# Fitting a nanobody to a ubiquinol-cytochrome c chaperone domain

An arginine projects from a helix of this target, offering a binder a charged tip to pair with and a long stem to lean against. The target is a ubiquinol-cytochrome c chaperone domain-containing protein from Rhodospirillales, and the binder is a nanobody. Every structure and outcome here is computed, with nothing measured in a laboratory.

Target sequence: MPFSRFFKRRRFDDAANALYVALVEQSRQPAFYRDLGVADTLEGRYDMIILHAYMLFRRLGKGDDGGLRELSQETFDFMFNDMDQNLREMGVTDTGIGKRVQRMAEAFYGRTAAYDKALGQGGRALQQALGRNLYQGVMVPAETEDRMAAYVLAQMAHLDTIADATLLTGQITFIPLAE

Starting nanobody: QVQLVESGGGLVQPGGSLRLSCAASGFTFVLSTMNWVRQPPGKGLEWVSGISPSGDKTTYADSVEGRFTIIRDNDKKMVYLQMTSLKTEDTAVYYCAKDRYTFNSRFGNLDDLDSEGQGTQVTVSS

Predicted structure:
Amino acid sequence: MPFSRFFKRRRFDDAANALYVALVEQSRQPAFYRDLGVADTLEGRYDMIILHAYMLFRRLGKGDDGGLRELSQETFDFMFNDMDQNLREMGVTDTGIGKRVQRMAEAFYGRTAAYDKALGQGGRALQQALGRNLYQGVMVPAETEDRMAAYVLAQMAHLDTIADATLLTGQITFIPLAE
Amino acid sequence: QVQLVESGGGLVQPGGSLRLSCAASGFTFVLSTMNWVRQPPGKGLEWVSGISPSGDKTTYADSVEGRFTIIRDNDKKMVYLQMTSLKTEDTAVYYCAKDRYTFNSRFGNLDDLDSEGQGTQVTVSS
Repeated sequence: MPFSRFFKRRRFDDAANALYVALVEQSRQPAFYRDLGVADTLEGRYDMIILHAYMLFRRLGKGDDGGLRELSQETFDFMFNDMDQNLREMGVTDTGIGKRVQRMAEAFYGRTAAYDKALGQGGRALQQALGRNLYQGVMVPAETEDRMAAYVLAQMAHLDTIADATLLTGQITFIPLAE
Repeated sequence: QVQLVESGGGLVQPGGSLRLSCAASGFTFVLSTMNWVRQPPGKGLEWVSGISPSGDKTTYADSVEGRFTIIRDNDKKMVYLQMTSLKTEDTAVYYCAKDRYTFNSRFGNLDDLDSEGQGTQVTVSS
């Protein structure tokens, strides 16, 4: 029989929404832009969402519960549906939306792959990936890159402590940026 | 709604070549892992090949590796299967299929596929 019989059911609708809201809210904390040199532009804000989405999806991929894989996909779907809606509300035409969503999707895939590779390499690879993918080649002090890398590592360690059952509710808290 | 339309099938002799096409619409193509699967006469579905959203990773079933090439064009929302050195065992209906997962794709797992087209017939016969 064709695989179309495996019609997807939206099992984690509330949890996915909660996770998406949480990652967007953390991504918009003013200190990232004010103190850590992230550009407060559409592109910089999107790159912060990508970074936080990467950390969350990495954690969801570690769990033993097959529901976490499904939740991860539903959260991702909320993210891209929200981007499409936001572009329409900004007045982007239907043809312009398609190209912009395509570029955003390509950026998302490329940046998350870069972060994943950097974490496997160790050393200063994470700072280098942040420089290319978050700061987009704009020079920031090395101390700033080190602070951002330290935040990422601390946040991932925090996310690793959250039980699978808690993740499945969507009721999580990100740790704040350390001063 | 997901739509996948395969084309390019036909009758070829053993050793011949054929290029299948798949036109995609109704989903965010650039985020989707895409696959070719096939159904030989009187047999179940067999995974053939997969390609990551960016196209930077491709995988193949052992039976076709070295002979088939999967390609995607994200601007045109197309997936292709370039087949060479065709064998009678390659006779099947070929389907273009979408993986339901963006992350942690497990190439070769038919249970992860959620959409397919109507298929295109490939017949390899002397």

Numbering runs sequentially along each chain, not by an antibody scheme. Each variant is made from the working design, the best so far, and compared with it. All substitutions are in the nanobody, mostly in its binding loops, CDR1 to CDR3.

## CDR3 around the target's R69

What does Y101S do in CDR3, where the tyrosine lies against the target's R69 and Q73? The variant ranks far lower, and no reliable binding position emerges. Serine keeps a hydroxyl but loses the ring, whose broad face probably supports both long target side chains.

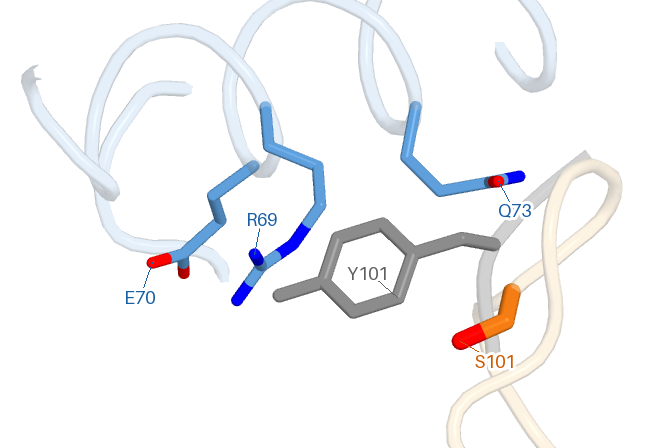
Y101S beside the target's R69, E70 and Q73, with the old side chain in gray, the new one in orange and target residues in blue. The close-ups each come from a single predicted structure, whose polar contacts are dashed; the description keeps to bonds found in a majority of the models.

The binder's R106 also touches the target's R69, bringing positive charges close together. How does the uncharged R106I fare? It is predicted to be strongly deleterious, leaving the complex uncertain. Any relief from repulsion may be outweighed by placing a greasy side chain, branched next to the backbone, in a polar part of the loop.

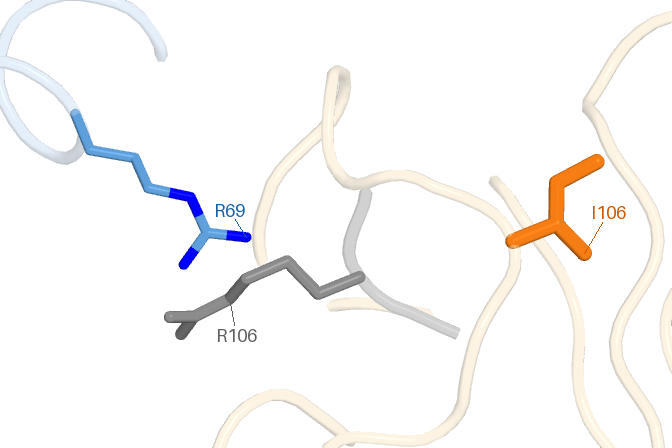
R106I near the target's R69, with the variant laid onto the earlier design's pose.

What about R100S, Y101R and S115N together? Besides the tyrosine on the target's R69 and Q73, this replaces R100, which grazes target K8, E70 and Q73, and S115, which grazes target F3. The combination ranks far lower and cannot be placed with confidence. Trading the ring for a positive charge beside R69 is a plausible cause, though the substitutions are not separated.

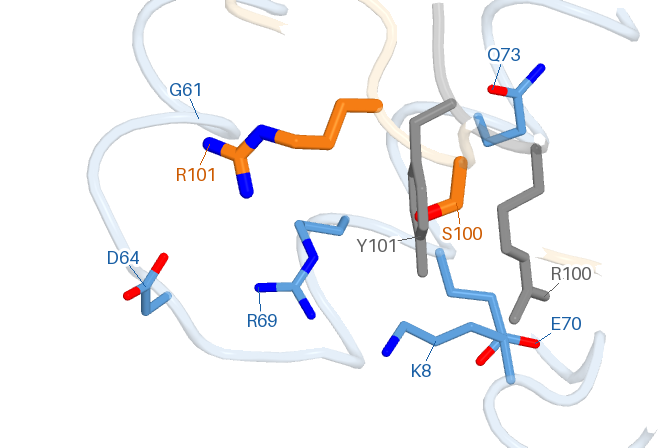
Y101R and R100S, with the target's K8, R69, E70 and Q73.

## CDR1 and CDR2

V30 in CDR1 rests on the target's Q102. Does the longer, polar V30Q make a difference? It is predicted to be neutral, and valine stays. Glutamine keeps the contact, suggesting some tolerance here. Elsewhere, binder E116 meets target R5, while binder F103 leaves target F108.

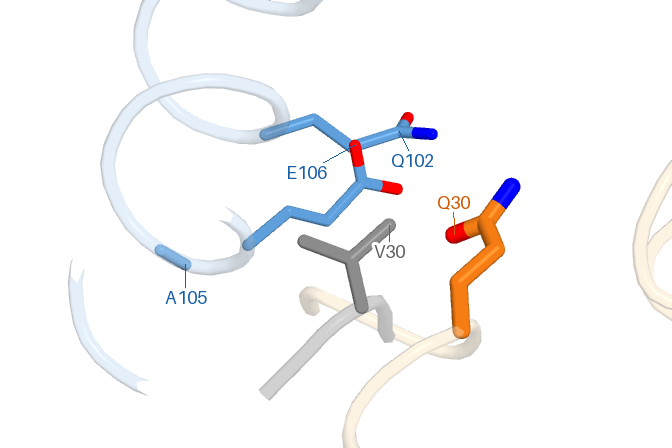
V30Q beside the target's Q102, A105 and E106.

T28 in CDR1 only brushes the target's V101, and S54 in CDR2 has no lasting contact. What comes of T28R with S54N? The pair ranks higher and joins the working design. R28 hydrogen-bonds to the target's N81 and forms a salt bridge with its D84, while N54 just reaches target Y109 and G110. Arginine's length and charge offer the likeliest explanation, but neither substitution is tested alone.

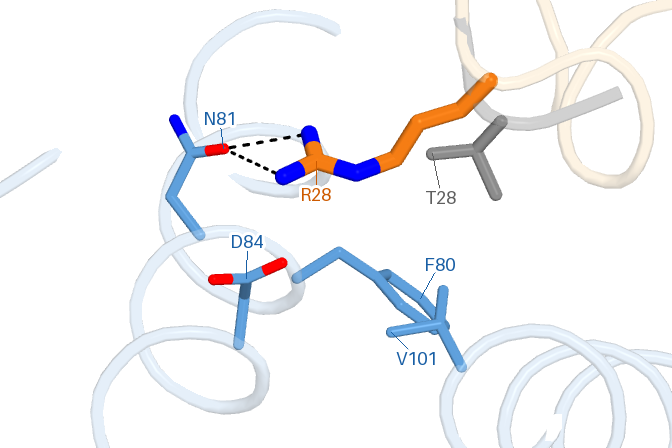
T28R with the target's F80, N81, D84 and V101.

## Along the helix from R69 to F76

How do S52L, T102S and R106K fare together? S52 in CDR2 has no steady partner, T102 hydrogen-bonds to target Q73 and touches target F76, and R106 leans on target R69. The set is predicted to be beneficial, and all three are carried forward.

S102 keeps threonine's contacts and adds a backbone hydrogen bond to the target's Y109. L52 still has no steady partner, and K106 sits much as arginine did. Smaller side chains may let CDR3 settle more easily, but the credit belongs to the group.

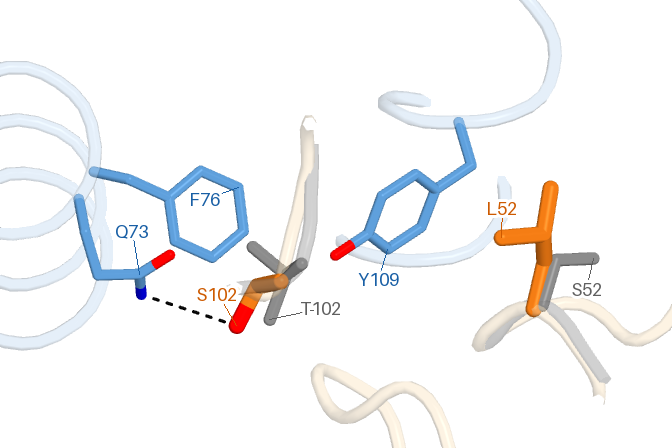
T102S and S52L, with the target's Q73, F76 and Y109.

K106 still puts a positive charge against the target's R69. What if K106S removes it? The ranking hardly moves, so lysine remains. Serine scarcely reaches R69, and lost packing may cancel the reduced repulsion. A long, positive side chain appears dispensable, which points to shape or greasiness as isoleucine's earlier problem.

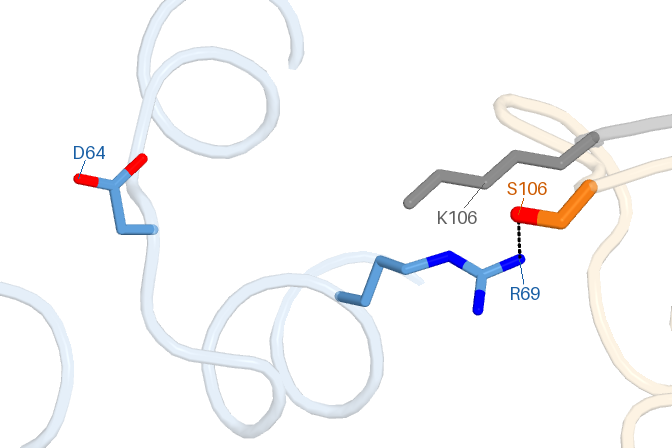
K106S near the target's D64 and R69.

S102 hydrogen-bonds to the target's Q73 and Y109 and sits against its F76. How does the hydrophobic S102I do beside those rings? It ranks far lower, with no dependable arrangement of the complex. Since threonine and serine both fit, isoleucine is probably too bulky for the space, and it also lacks their hydroxyl.

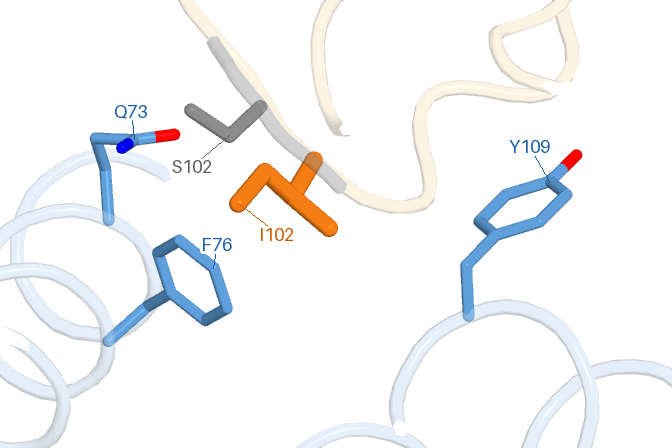
S102I among the target's Q73, F76 and Y109.

N104 holds the target's R69 through a backbone hydrogen bond. What is the effect of N104L? The substitution is predicted to be deleterious. Leucine retains that bond and adds packing against R69. Elsewhere, binder R28 gains packing on target D84, but binder L31 loses a backbone hydrogen bond to target Y109. Asparagine's amide may support a local geometry that extra packing cannot replace.

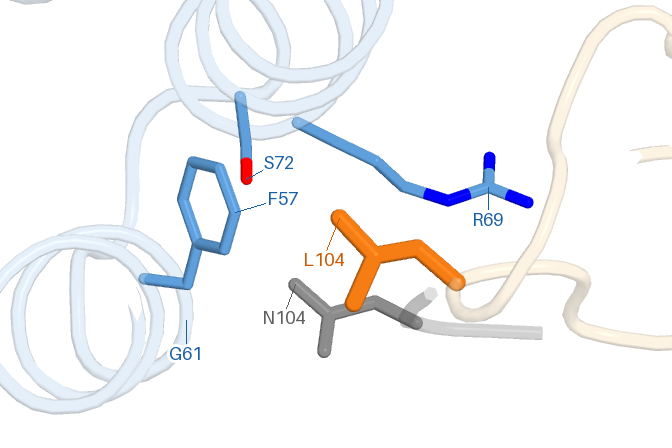
N104L with the target's F57, G61, R69 and S72.

## The bases of the loops

T33, at the end of CDR1, makes no consistent contact with the target. Does T33A matter? The variant ranks higher and becomes the working design. Alanine has no steady contact either, but its neighbors shift: V30 takes over from L31 both the packing on target A105 and the backbone hydrogen bond to target Y109, and R28 settles against target D84. The benefit is presumably indirect, through the way CDR1 sits.

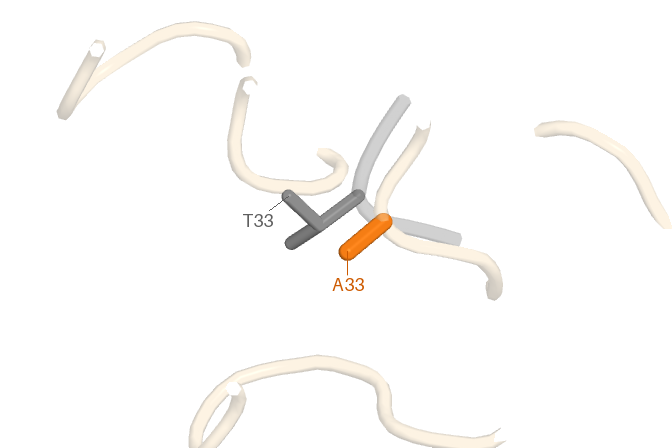
T33A, with no target residue close enough to be drawn.

By now, R100 forms a salt bridge with the target's E70. What happens with the uncharged R100Q? The prediction is neutral, and arginine is kept. Glutamine loses the bridge and only skims target Q73. That charge pair seems to add little, perhaps because water competes well for both partners.

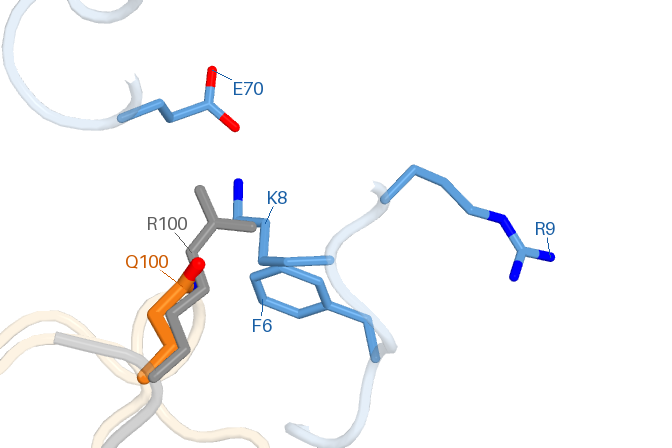
R100Q near the target's F6, K8, R9 and E70.

And Y101N with L113F? The tyrosine still lies on the target's R69 and Q73, while L113, late in CDR3, has no regular partner. This variant ranks far lower. F113 reaches the target's F3, and binder Y95 and A97 meet target P2 and F3, respectively. However, N101 makes only faint contact with R69 and Q73, and binder N104 loses its hydrogen bonds to R69. As with Y101S, the missing ring is the likely cause, although L113F could contribute.

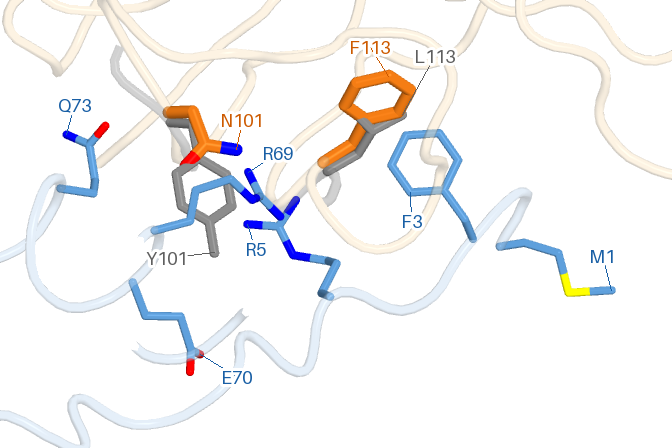
Y101N and L113F, with the target's F3, R69, E70 and Q73.

## The aromatic patch and its rim

F103 in CDR3 nestles against the target's F57 and F76. How does F103M, a flexible chain in place of a ring, compare? It is predicted to be beneficial and is adopted. Methionine lies against target Y109 instead, and binder E116 gains a hydrogen bond to the backbone of target S4. Its flexibility may preserve hydrophobic contact while letting the nanobody seat more comfortably.

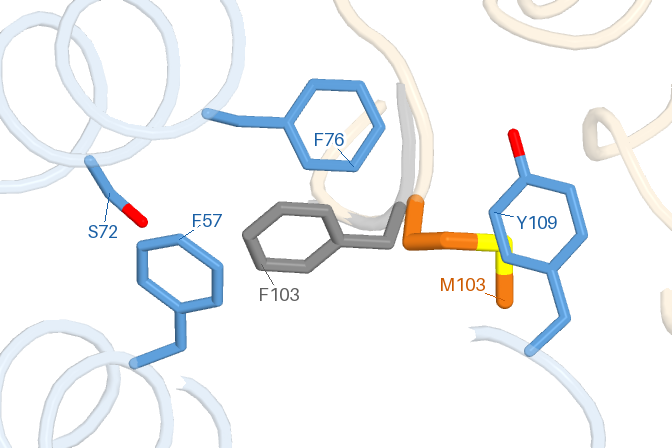
F103M among the target's F57, S72, F76 and Y109.

What follows from combining L31F, S102Y and N104S? L31 touches the target's F76 and F80, S102 meets its Q73 and F76, and N104 hydrogen-bonds with its R69. The result ranks far lower, and the binding position becomes uncertain. Crowding by tyrosine at 102 would agree with the S102I result, but either of the other substitutions could share the blame.

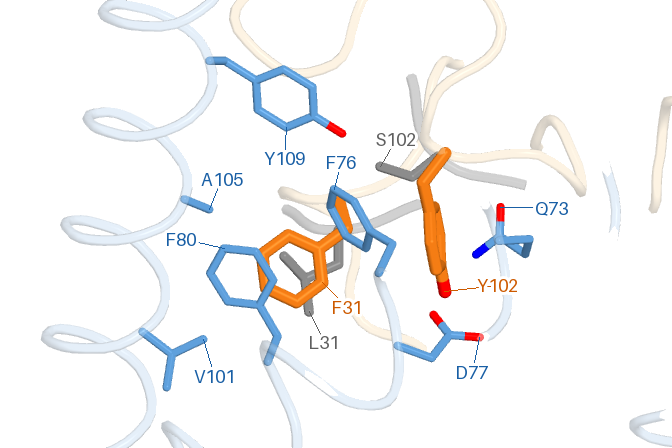
S102Y and L31F, with the target's Q73, F76, F80 and Y109.

N104's hydrogen bonds include one to the backbone of the target's R69. What does N104D, similar in shape but negatively charged, do beside that arginine? It ranks lower, so asparagine stays.

Aspartate gains a salt bridge and packing with R69 but loses the backbone bonds. Other contacts rearrange: binder V30 and M103 let go of target Y109, and binder E116 loses its bond to target S4, while binder L31, S102 and M103 gain contacts with target A105, Q73 and F57, respectively. Asparagine's side chain can donate a hydrogen bond, which neither aspartate nor leucine can, and that may explain both results.

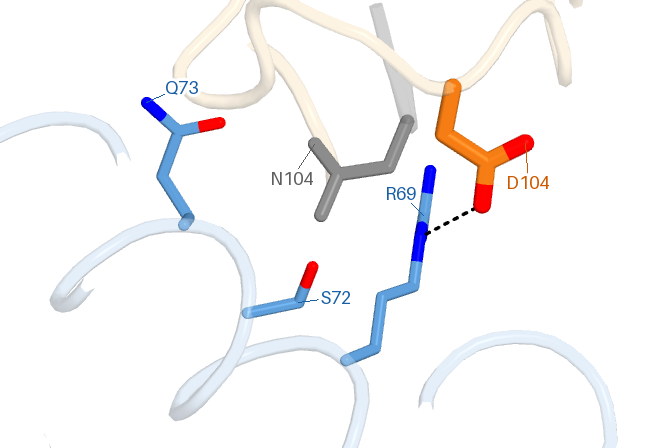
N104D beside the target's R69, S72 and Q73.

## The whole interface

The best design overall is the one reached with F103M. It carries T28R, T33A, S52L, S54N, T102S, F103M and R106K, ranks far higher than the start, and has a confidently predicted interface.

Final nanobody: QVQLVESGGGLVQPGGSLRLSCAASGFRFVLSAMNWVRQPPGKGLEWVSGILPNGDKTTYADSVEGRFTIIRDNDKKMVYLQMTSLKTEDTAVYYCAKDRYSMNSKFGNLDDLDSEGQGTQVTVSS

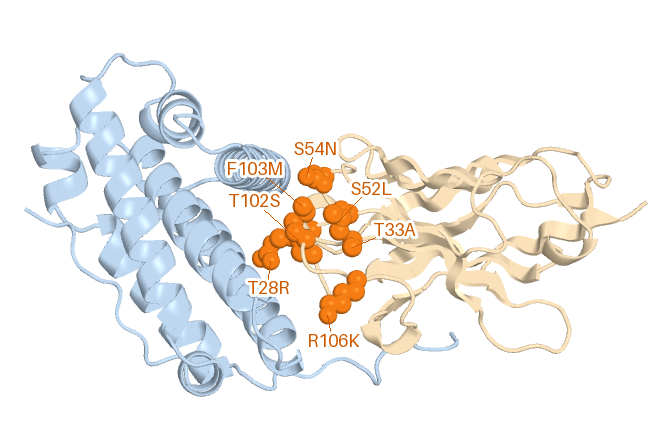
The final complex, with the target in pale blue, the binder in pale orange and side chains that differ from the start as orange spheres.

The predictions favor a CDR3 fitted closely to the target's R69, Q73 and F76. On the binder, that means tyrosine at 101, a small hydroxyl-bearing residue at 102, flexible methionine at 103 against target Y109, and asparagine at 104 to bond with the backbone of R69.

In CDR1, they favor a small residue at 33 and, as part of a paired change, arginine at 28 reaching target N81 and D84. Binder L31 covers target F76 and F80, while the framework and the end of CDR3 meet the target's N-terminal residues. Binder positions 30, 100 and 106 each tolerate an uncharged polar replacement.

The predictions argue against removing the ring at 101, adding bulk at 102, putting isoleucine at 106, or giving up the amide at 104, even in exchange for a salt bridge.